# Fitting a nanobody to a bacterial response regulator

The surface this nanobody covers is a patchwork of helix ends, loops and a short stretch of strand on a bacterial response regulator. It mixes acidic and basic side chains with a few leucines and exposed backbone.

Target: MKTSLRALLVEDSEDDAMLVVRQLRDSGYTVTWERVETAGTMRAALDRRTWDIVICDYQLPSFDGLAALRLLHEAGLDLPVIIVSGTIGEDIAVGAMKAGAHDYLMKGQLARLAPAVERELREAASRRERRLVG

Starting nanobody: QVQLQESGGGLVQAGGSLRLSCAASGTTSSINRMGWYRQAPGKERELVAGILSDGRTRYADSVKSRFTISRDNAKNTVYLQMNSLKPEDTAVYYCAARVLLPKQVIYWGQGTQVTVSS

Co-folded model of the target and the binder:
Amino acid sequence: MKTSLRALLVEDSEDDAMLVVRQLRDSGYTVTWERVETAGTMRAALDRRTWDIVICDYQLPSFDGLAALRLLHEAGLDLPVIIVSGTIGEDIAVGAMKAGAHDYLMKGQLARLAPAVERELREAASRRERRLVG
Amino acid sequence: QVQLQESGGGLVQAGGSLRLSCAASGTTSSINRMGWYRQAPGKERELVAGILSDGRTRYADSVKSRFTISRDNAKNTVYLQMNSLKPEDTAVYYCAARVLLPKQVIYWGQGTQVTVSS
């Protein structure tokens, strides 16, 4: 166990958030996390703490993953975003990726979450390295 | 590393004004946002006002129209002009600098007490 991870979870289900956290912990992350389910609480969390990644349910009653992407932009942040959905649909996946999500997963396929997180963290670090050099 | 030096706090009567200053030193070109937070006893630290490197500003609703954040880029200094102060504004005020590269970090000042007497 050697990798800490600060994960902001945009999710209205505490049980679903815990499944994500457990999957990441089982994969070797030391996870610091917070669950938010509204634009206001997400904005407050982004202001109060620093984060490595956002893991966001695509469809929430009052707040969706596209709104989460816009909040990150408004906050001046370039964090990796992985959308997780309980609904199967090509249009949903395409819409999320067109809106700027970095990856998309089904909630039934959380075994793929840790590899996706690792890849997106690596790509974010590569972007940071290029900006520092350039 | 970014170091922050705050000044300007103190005791003031309700309705009065204070101006807080925060000078940043160190690797200041990496700063993405500077701003002011406050923490009253028993409450979480909250963002009061912030200014992004591209000039966008943000204010807590409770201080809109009364507080103004500004920046002097030549001095790497931000100011918080606080007008029409209320007892509810009493708190320790912290300057903060957010750096996004190489990783996201918030650097904090040591804090300055602002006390508004009724």
């Amino acid at each position: 166990m050697k990798t800490s991870l600060r994960a902001l979870l945009v999710e209205d289900s505490e049980d679903d958030a815990m499944l994500v956290v457990r999957q990441l912990r089982d994969s070797g992350y030391t996870v610091t996390w917070e669950r938010v389910e509204t634009a206001g609480t997400m904005r407050a969390a982004l202001d109060r703490r620093t984060w490595d990644i956002v893991i966001c349910d695509y469809q929430l009653p009052s707040f969706d993953g596209l709104a989460a992407l816009r909040l990150l932009h408004e906050a001046g942040l370039d964090l990796p975003v992985i959308i997780v959905s309980g609904t199967i649909g090509e249009d949903i996946a395409v819409g999320a990726m067109k809106a700027g999500a970095h990856d998309y997963l089904m909630k039934g396929q959380l075994a793929r979450l840790a590899p996706a997180v690792e890849r997106e963290l690596r790509e974010a670090a590569s972007r940071r390295e290029r900006r520092l050099v350039g | 590393q970014v170091q922050l030096q705050e000044s300007g706090g103190g005791l003031v009567q309700a309705g009065g004004s204070l101006r807080l200053s925060c000078a940043a030193s160190g690797t200041t070109s990496s700063i993405n946002r500077m701003g002011w937070y406050r923490q009253a006893p028993g409450k979480e630290r909250e963002l009061v006002a912030g200014i992004l490197s591209d000039g966008r500003t943000r204010y807590a609703d409770s201080v809109k129209s009364r507080f103004t954040i500004s920046r002097d880029n030549a001095k790497n200094t931000v100011y918080l002009q606080m007008n029409s102060l209320k007892p509810e504004d009493t708190a320790v005020y912290y300057c903060a600098a957010r750096v996004l590269l190489p990783k996201q970090v918030i650097y904090w000042g040591q804090g300055t007490q602002v006390t508004v007497s009724s």

All structures and binding effects here are computed, with nothing measured. Residues are numbered sequentially along each chain, without an antibody numbering scheme, and CDR1 to CDR3 are the binder's variable loops. Every substitution is in the binder, and each mutant is compared with the parent, the best design up to that point.

## Leucine in place of Arg98

According to the prediction, leucine in place of Arg98 makes the binder far worse at holding the target. In the parent, this CDR3 arginine hydrogen-bonds to the backbone of target Ala75 and rests against target Leu77. The mutant has no reliable placement, perhaps because leucine keeps the greasy character but cannot donate that bond.

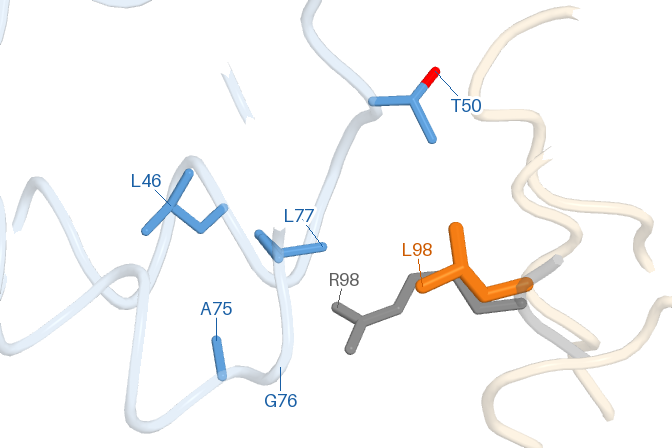
Leucine in place of Arg98 near target Leu46, Ala75 and Leu77, with the old side chain gray, the new one orange and target residues blue. In every panel, a dashed line is a polar contact in that particular model; the text goes by what most predictions agree on, which may be fewer bonds.

## Serine in place of Arg58

With serine in place of Arg58, the mutant is predicted to bind more weakly than the parent. This CDR2 arginine forms a salt bridge with target Asp47 and lies against target Arg43, a like charge. Serine leaves the docking uncertain, suggesting that the bridge and packing outweigh any repulsion.

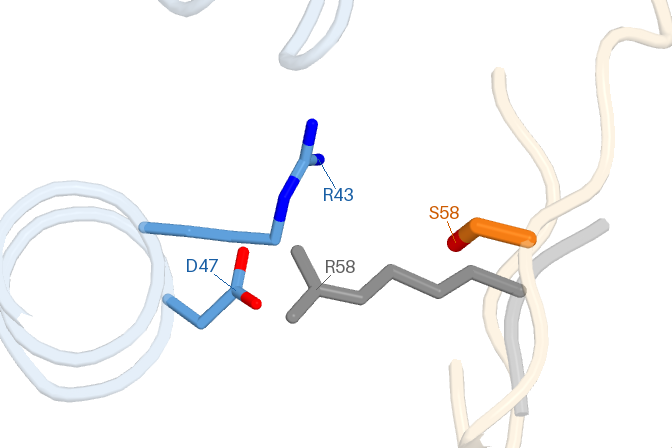
Serine in place of Arg58, with target Arg43 and Asp47.

## Isoleucine, lysine and histidine in place of Arg33, Arg56 and Arg98

I read the prediction for these three substitutions as a large loss for binding. In the parent, Arg33 pairs with target Asp47, while Arg56 and Arg98 bond to the backbone of target Glu74 and Ala75, respectively. No convincing complex emerges, and the blame cannot be divided.

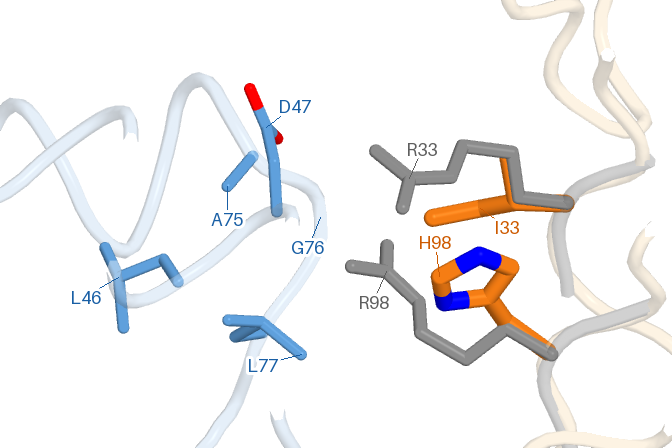
Isoleucine and histidine in place of Arg33 and Arg98, laid onto the parent's pose near target Asp47, Ala75 and Leu77.

## Aspartate in place of Pro102

Predicted affinity after putting aspartate in place of Pro102: sharply reduced. The proline's backbone hydrogen-bonds to target Arg128, whereas the mutant's position is unresolved. An acid might seem a natural partner for that arginine, but target Glu129 is next door and could repel it.

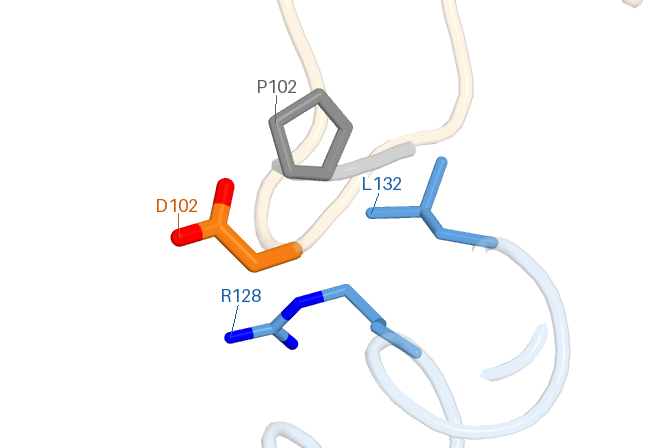
Aspartate in place of Pro102, laid onto the parent's pose beside target Arg128 and Leu132.

## Phenylalanine in place of Asn32

Phenylalanine in place of Asn32 is expected to give a much poorer binder than the parent. The CDR1 asparagine hydrogen-bonds to the backbone of target Gly76. A bulky, nonpolar ring cannot replace that bond, which may be why the mutant finds no dependable fit.

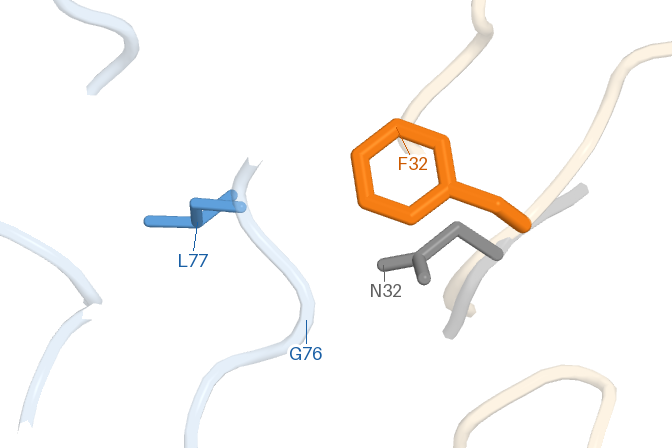
Phenylalanine in place of Asn32, with target Gly76 and Leu77.

## Glycine in place of Leu101

The prediction has glycine in place of Leu101 making the binder worse at holding the target. The leucine lies against target Arg128 and Arg131, whose long side chains offer hydrocarbon surface. Glycine removes that packing and may loosen CDR3, and the modelled arrangement becomes doubtful.

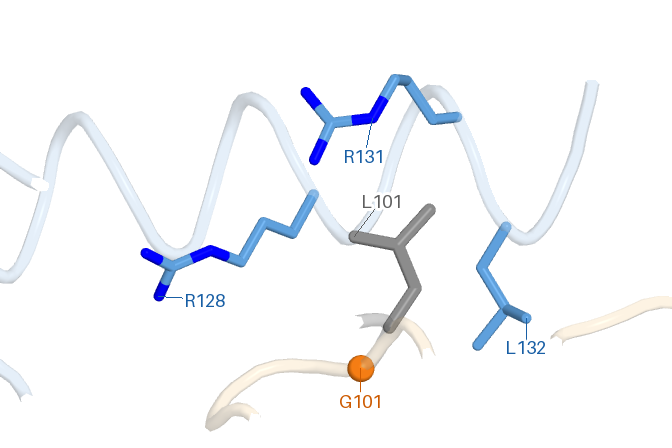
Glycine in place of Leu101, with target Arg128, Arg131 and Leu132.

## Tyrosine in place of Leu100

With tyrosine in place of Leu100, predicted binding is on par with the parent's. The leucine only grazes target Gly76, Leu77 and Arg128, while tyrosine leans on Arg128 and bonds to the backbone of target Asp78.

Elsewhere, binder Arg98 trades target Ala75 and Leu77 for the backbone of target Leu46, Asp47 and Arg49, and binder Glu44 loses its salt bridge with target Arg48. The gains and losses seem to cancel, and the parent stays.

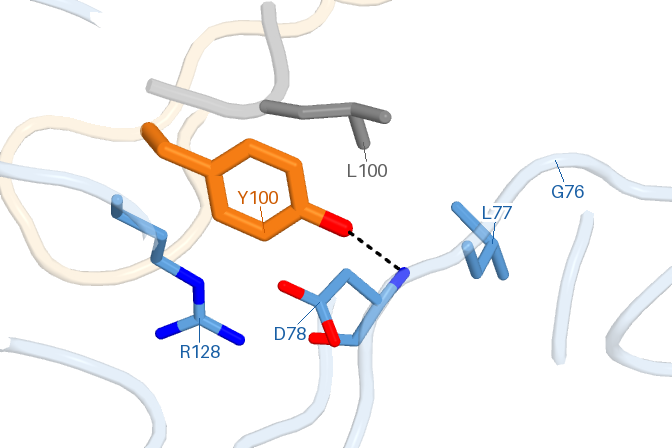
Tyrosine in place of Leu100, with target Leu77, Asp78 and Arg128.

## Tyrosine in place of Asn32, threonines in place of Leu101 and Val105

As I see the prediction, this trio is a major loss for binding. It alters the bond to target Gly76, the packing on target Arg128 and Arg131, and a glancing contact with target Thr50, leaving no trustworthy complex. Tyrosine at 32 recalls the earlier phenylalanine, but its effect is not isolated.

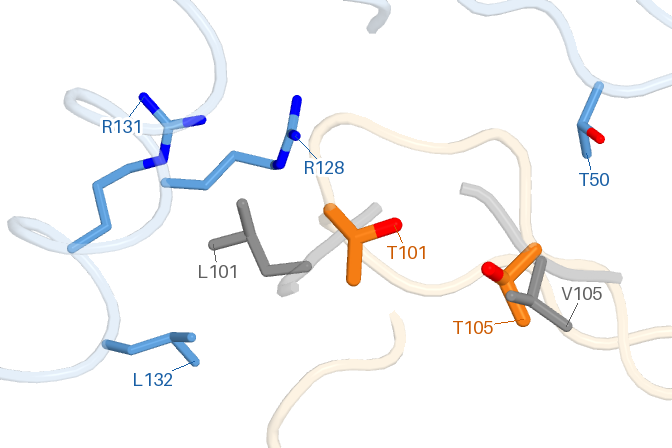
Threonines in place of Leu101 and Val105, laid onto the parent's pose near target Thr50, Arg128 and Arg131.

## Tyrosine in place of Arg33

Expected affinity with tyrosine in place of Arg33: essentially unchanged. The CDR1 salt bridge to target Asp47 disappears, and tyrosine finds no lasting partner. In the binder's framework, Tyr37 switches from bonding to packing with that aspartate and Leu47 lets go of it, while binder Ile106 gains contact with target Arg49. This bridge looks dispensable, perhaps because binder Arg58 supplies another. The parent is retained.

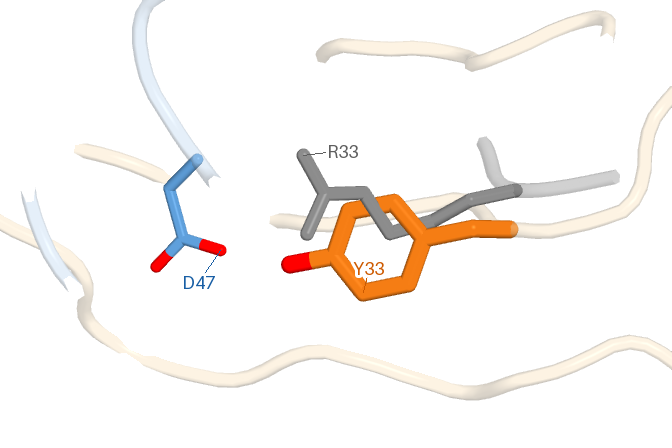
Tyrosine in place of Arg33, with target Asp47.

## Arginine in place of Lys103

Arginine in place of Lys103 is predicted to yield a better binder than the parent. The lysine merely brushes target Arg128. Arginine forms a salt bridge with target Asp52 and a hydrogen bond with target Ser4, despite the like charge of target Arg6 nearby. Its broad guanidinium tip is well suited to serving both partners.

Binder Arg98 also shifts to the backbone of target Leu46, Asp47 and Arg49, though that shift came with no net benefit when tyrosine sat at 100. This mutant becomes the parent.

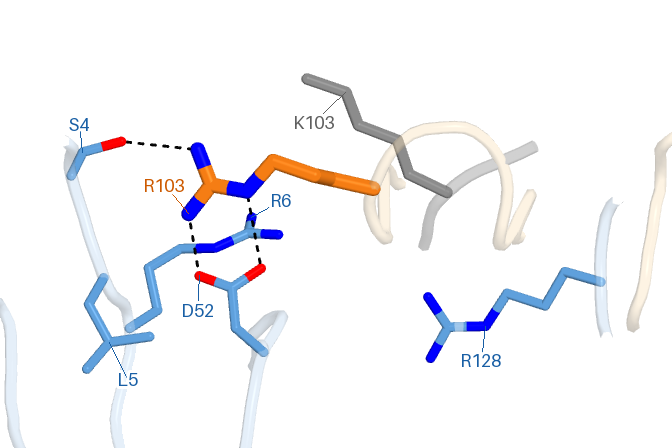
Arginine in place of Lys103, with target Ser4, Arg6 and Asp52.

## Valine in place of Leu101

According to the prediction, valine in place of Leu101 makes the binder better at holding the target. In the current parent the leucine sits against target Arg128 and Leu132, and valine does the same, while binder Leu52 loses its packing with target Ala75. These contacts don't explain the gain, though a compact, branched side chain might steady the loop. Valine is carried forward alongside Arg103.

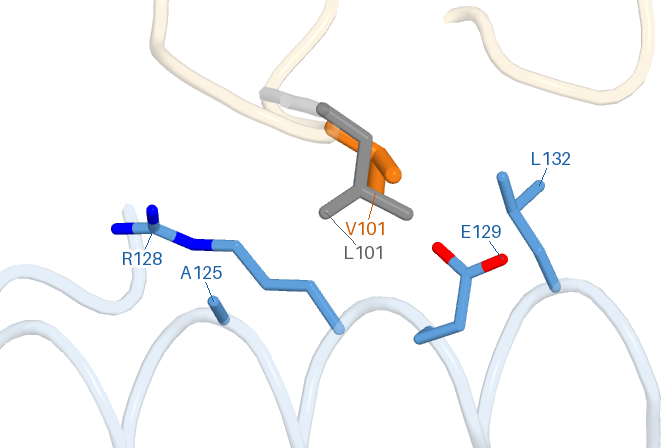
Valine in place of Leu101, with target Arg128, Glu129 and Leu132.

## Valine, methionine and phenylalanine in place of Arg58, Arg98 and Val101

This mutant is expected to bind far more weakly than the parent. It gives up Arg58's bridge to target Asp47 and Arg98's bonds to target backbone, and brings a large ring to the spot beside target Arg128 and Leu132. No credible docking results. Replacing either arginine alone was already costly, so this says little about phenylalanine.

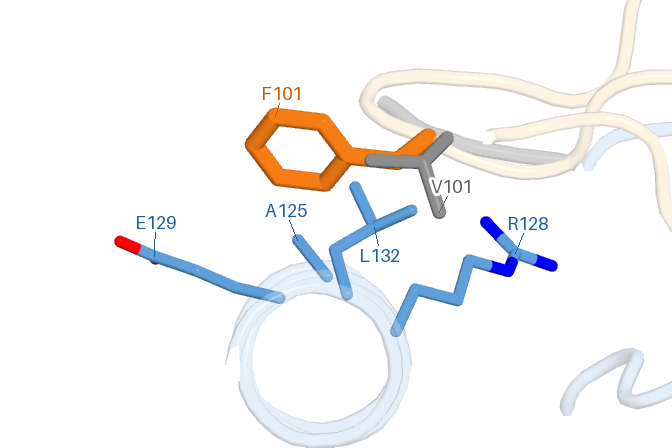
Phenylalanine in place of Val101, with target Arg128, Glu129 and Leu132.

## Methionine in place of Asn32

To my eye, methionine in place of Asn32 is a large predicted loss for binding. The parent bonds to the backbone of target Gly76 here, and the mutant cannot be placed with confidence. Flexible methionine fares like rigid phenylalanine, suggesting that this spot prefers something small and polar.

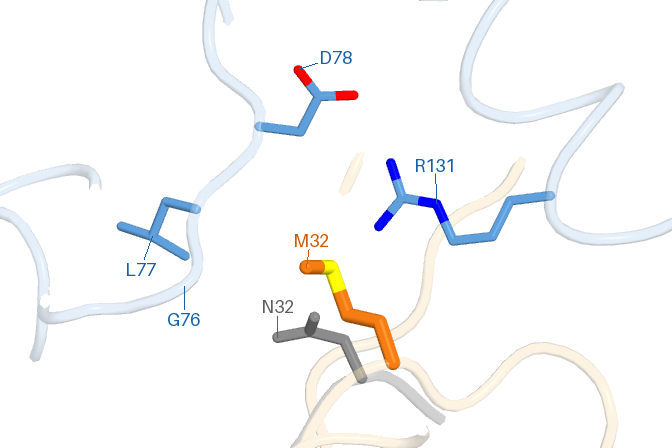
Methionine in place of Asn32, with target Gly76, Leu77 and Asp78.

## Phenylalanine, isoleucine and serine in place of Ser30, Leu100 and Val105

Computed affinity after these three substitutions: greatly reduced. Phenylalanine at 30 turns a light touch on target Leu132 into packing. Isoleucine at 100 trades the leucine's packing on target Leu77 and Arg128 for a backbone bond to Arg128, and serine at 105 skims target Thr50 as valine did. Binder Arg98 also comes away from target Leu77. Lost packing may contribute, but no single substitution can be blamed.

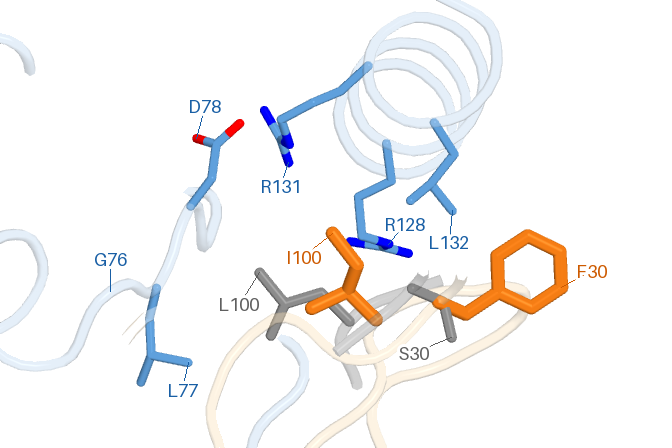
Phenylalanine and isoleucine in place of Ser30 and Leu100, with target Leu77, Arg128 and Leu132.

## Leucine in place of Arg103

Leucine in place of Arg103 is expected to make a far poorer binder than the parent. The links to target Ser4 and Asp52 vanish, and leucine makes no persistent contact instead. Binder Arg98 also drops its bonds to target Asp47 and Arg49 and returns to target Ala75. Together with the lysine comparison, this suggests that both charge and arginine's shape matter at 103.

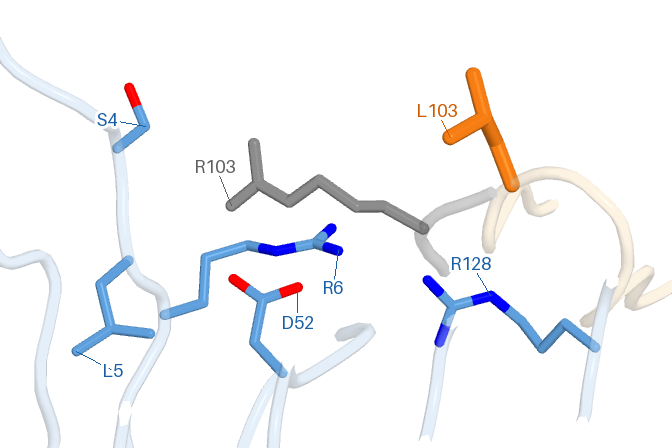
Leucine in place of Arg103, with target Ser4, Arg6 and Asp52.

## Proline in place of Leu52

By the prediction, proline in place of Leu52 leaves the binder no better or worse at holding the target. This CDR2 leucine has only slight contact with target Glu74, Ala75 and Gly76, and proline has no stable contact. Binder Arg33 leaves target Asp47 and takes over the bond to target Gly76 from binder Asn32, which may compensate for that loss. The parent keeps its leucine.

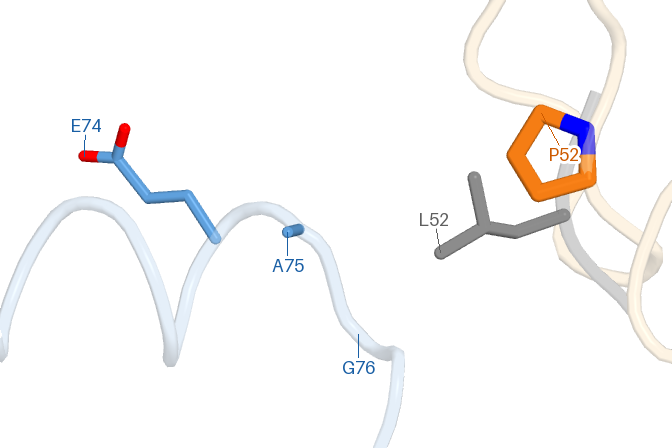
Proline in place of Leu52, with target Glu74, Ala75 and Gly76.

## Glutamine in place of Arg33, tyrosines in place of Pro102 and Val105

This mutant is predicted to bind more strongly than the parent. Glutamine at 33 exchanges the bridge to target Asp47 for a bond to the backbone of target Ala75. Proline at 102 by now only grazes target Arg128, whereas tyrosine bonds to it through its backbone and both packs against and hydrogen-bonds to target Glu129. Tyrosine at 105 stays as marginal to target Thr50 as valine was.

Binder Leu100 also gains packing with target Asp78 and Leu79. Tyr102 is a tempting explanation, since its ring and hydroxyl suit a glutamate's stem and tip, but the credit belongs to the set. All three are kept.

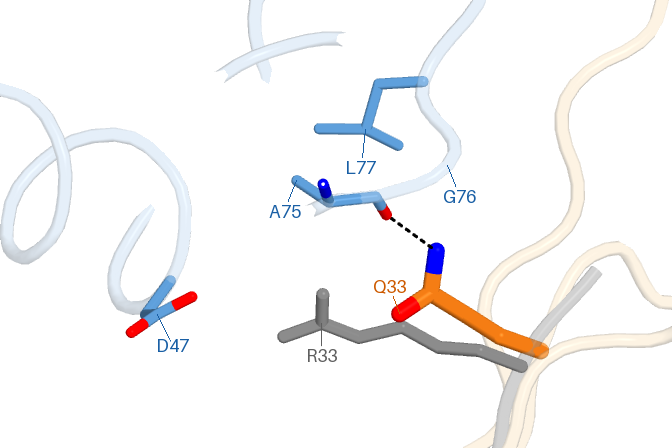
Glutamine in place of Arg33, with target Asp47, Ala75 and Gly76.

## The resulting design

That mutant is the best overall, predicted to bind far better than the starting nanobody and with a confidently modelled interface. It differs from the start in carrying Gln33, Val101, Tyr102, Arg103 and Tyr105.

Final nanobody: QVQLQESGGGLVQAGGSLRLSCAASGTTSSINQMGWYRQAPGKERELVAGILSDGRTRYADSVKSRFTISRDNAKNTVYLQMNSLKPEDTAVYYCAARVLVYRQYIYWGQGTQVTVSS

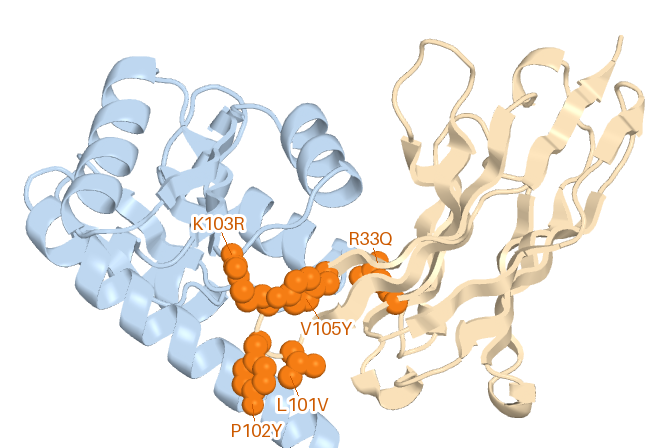
The whole final complex, with the target pale blue, the binder pale orange and side chains that differ from the start as orange spheres.

## What this target wants from a binder

The predictions favor hydrogen-bond donors facing the target's exposed backbone: binder Arg98 for target Leu46, Asp47 and Arg49, and binder Asn32 for target Gly76. They also favor arginines opposite the target's aspartates, with binder Arg58 at Asp47 and binder Arg103 at Asp52, even with like charges nearby.

Along the target helix bearing Arg128, Glu129 and Leu132, they prefer a compact hydrophobic residue at binder position 101. Tyrosine fits at 102, though it is only tested in combination. Binder positions 33, 52 and 100 each tolerate a quite different side chain.

The choices they disfavor are leucine at 98 or 103, serine at 58, large nonpolar residues at 32, glycine at 101 and aspartate at 102.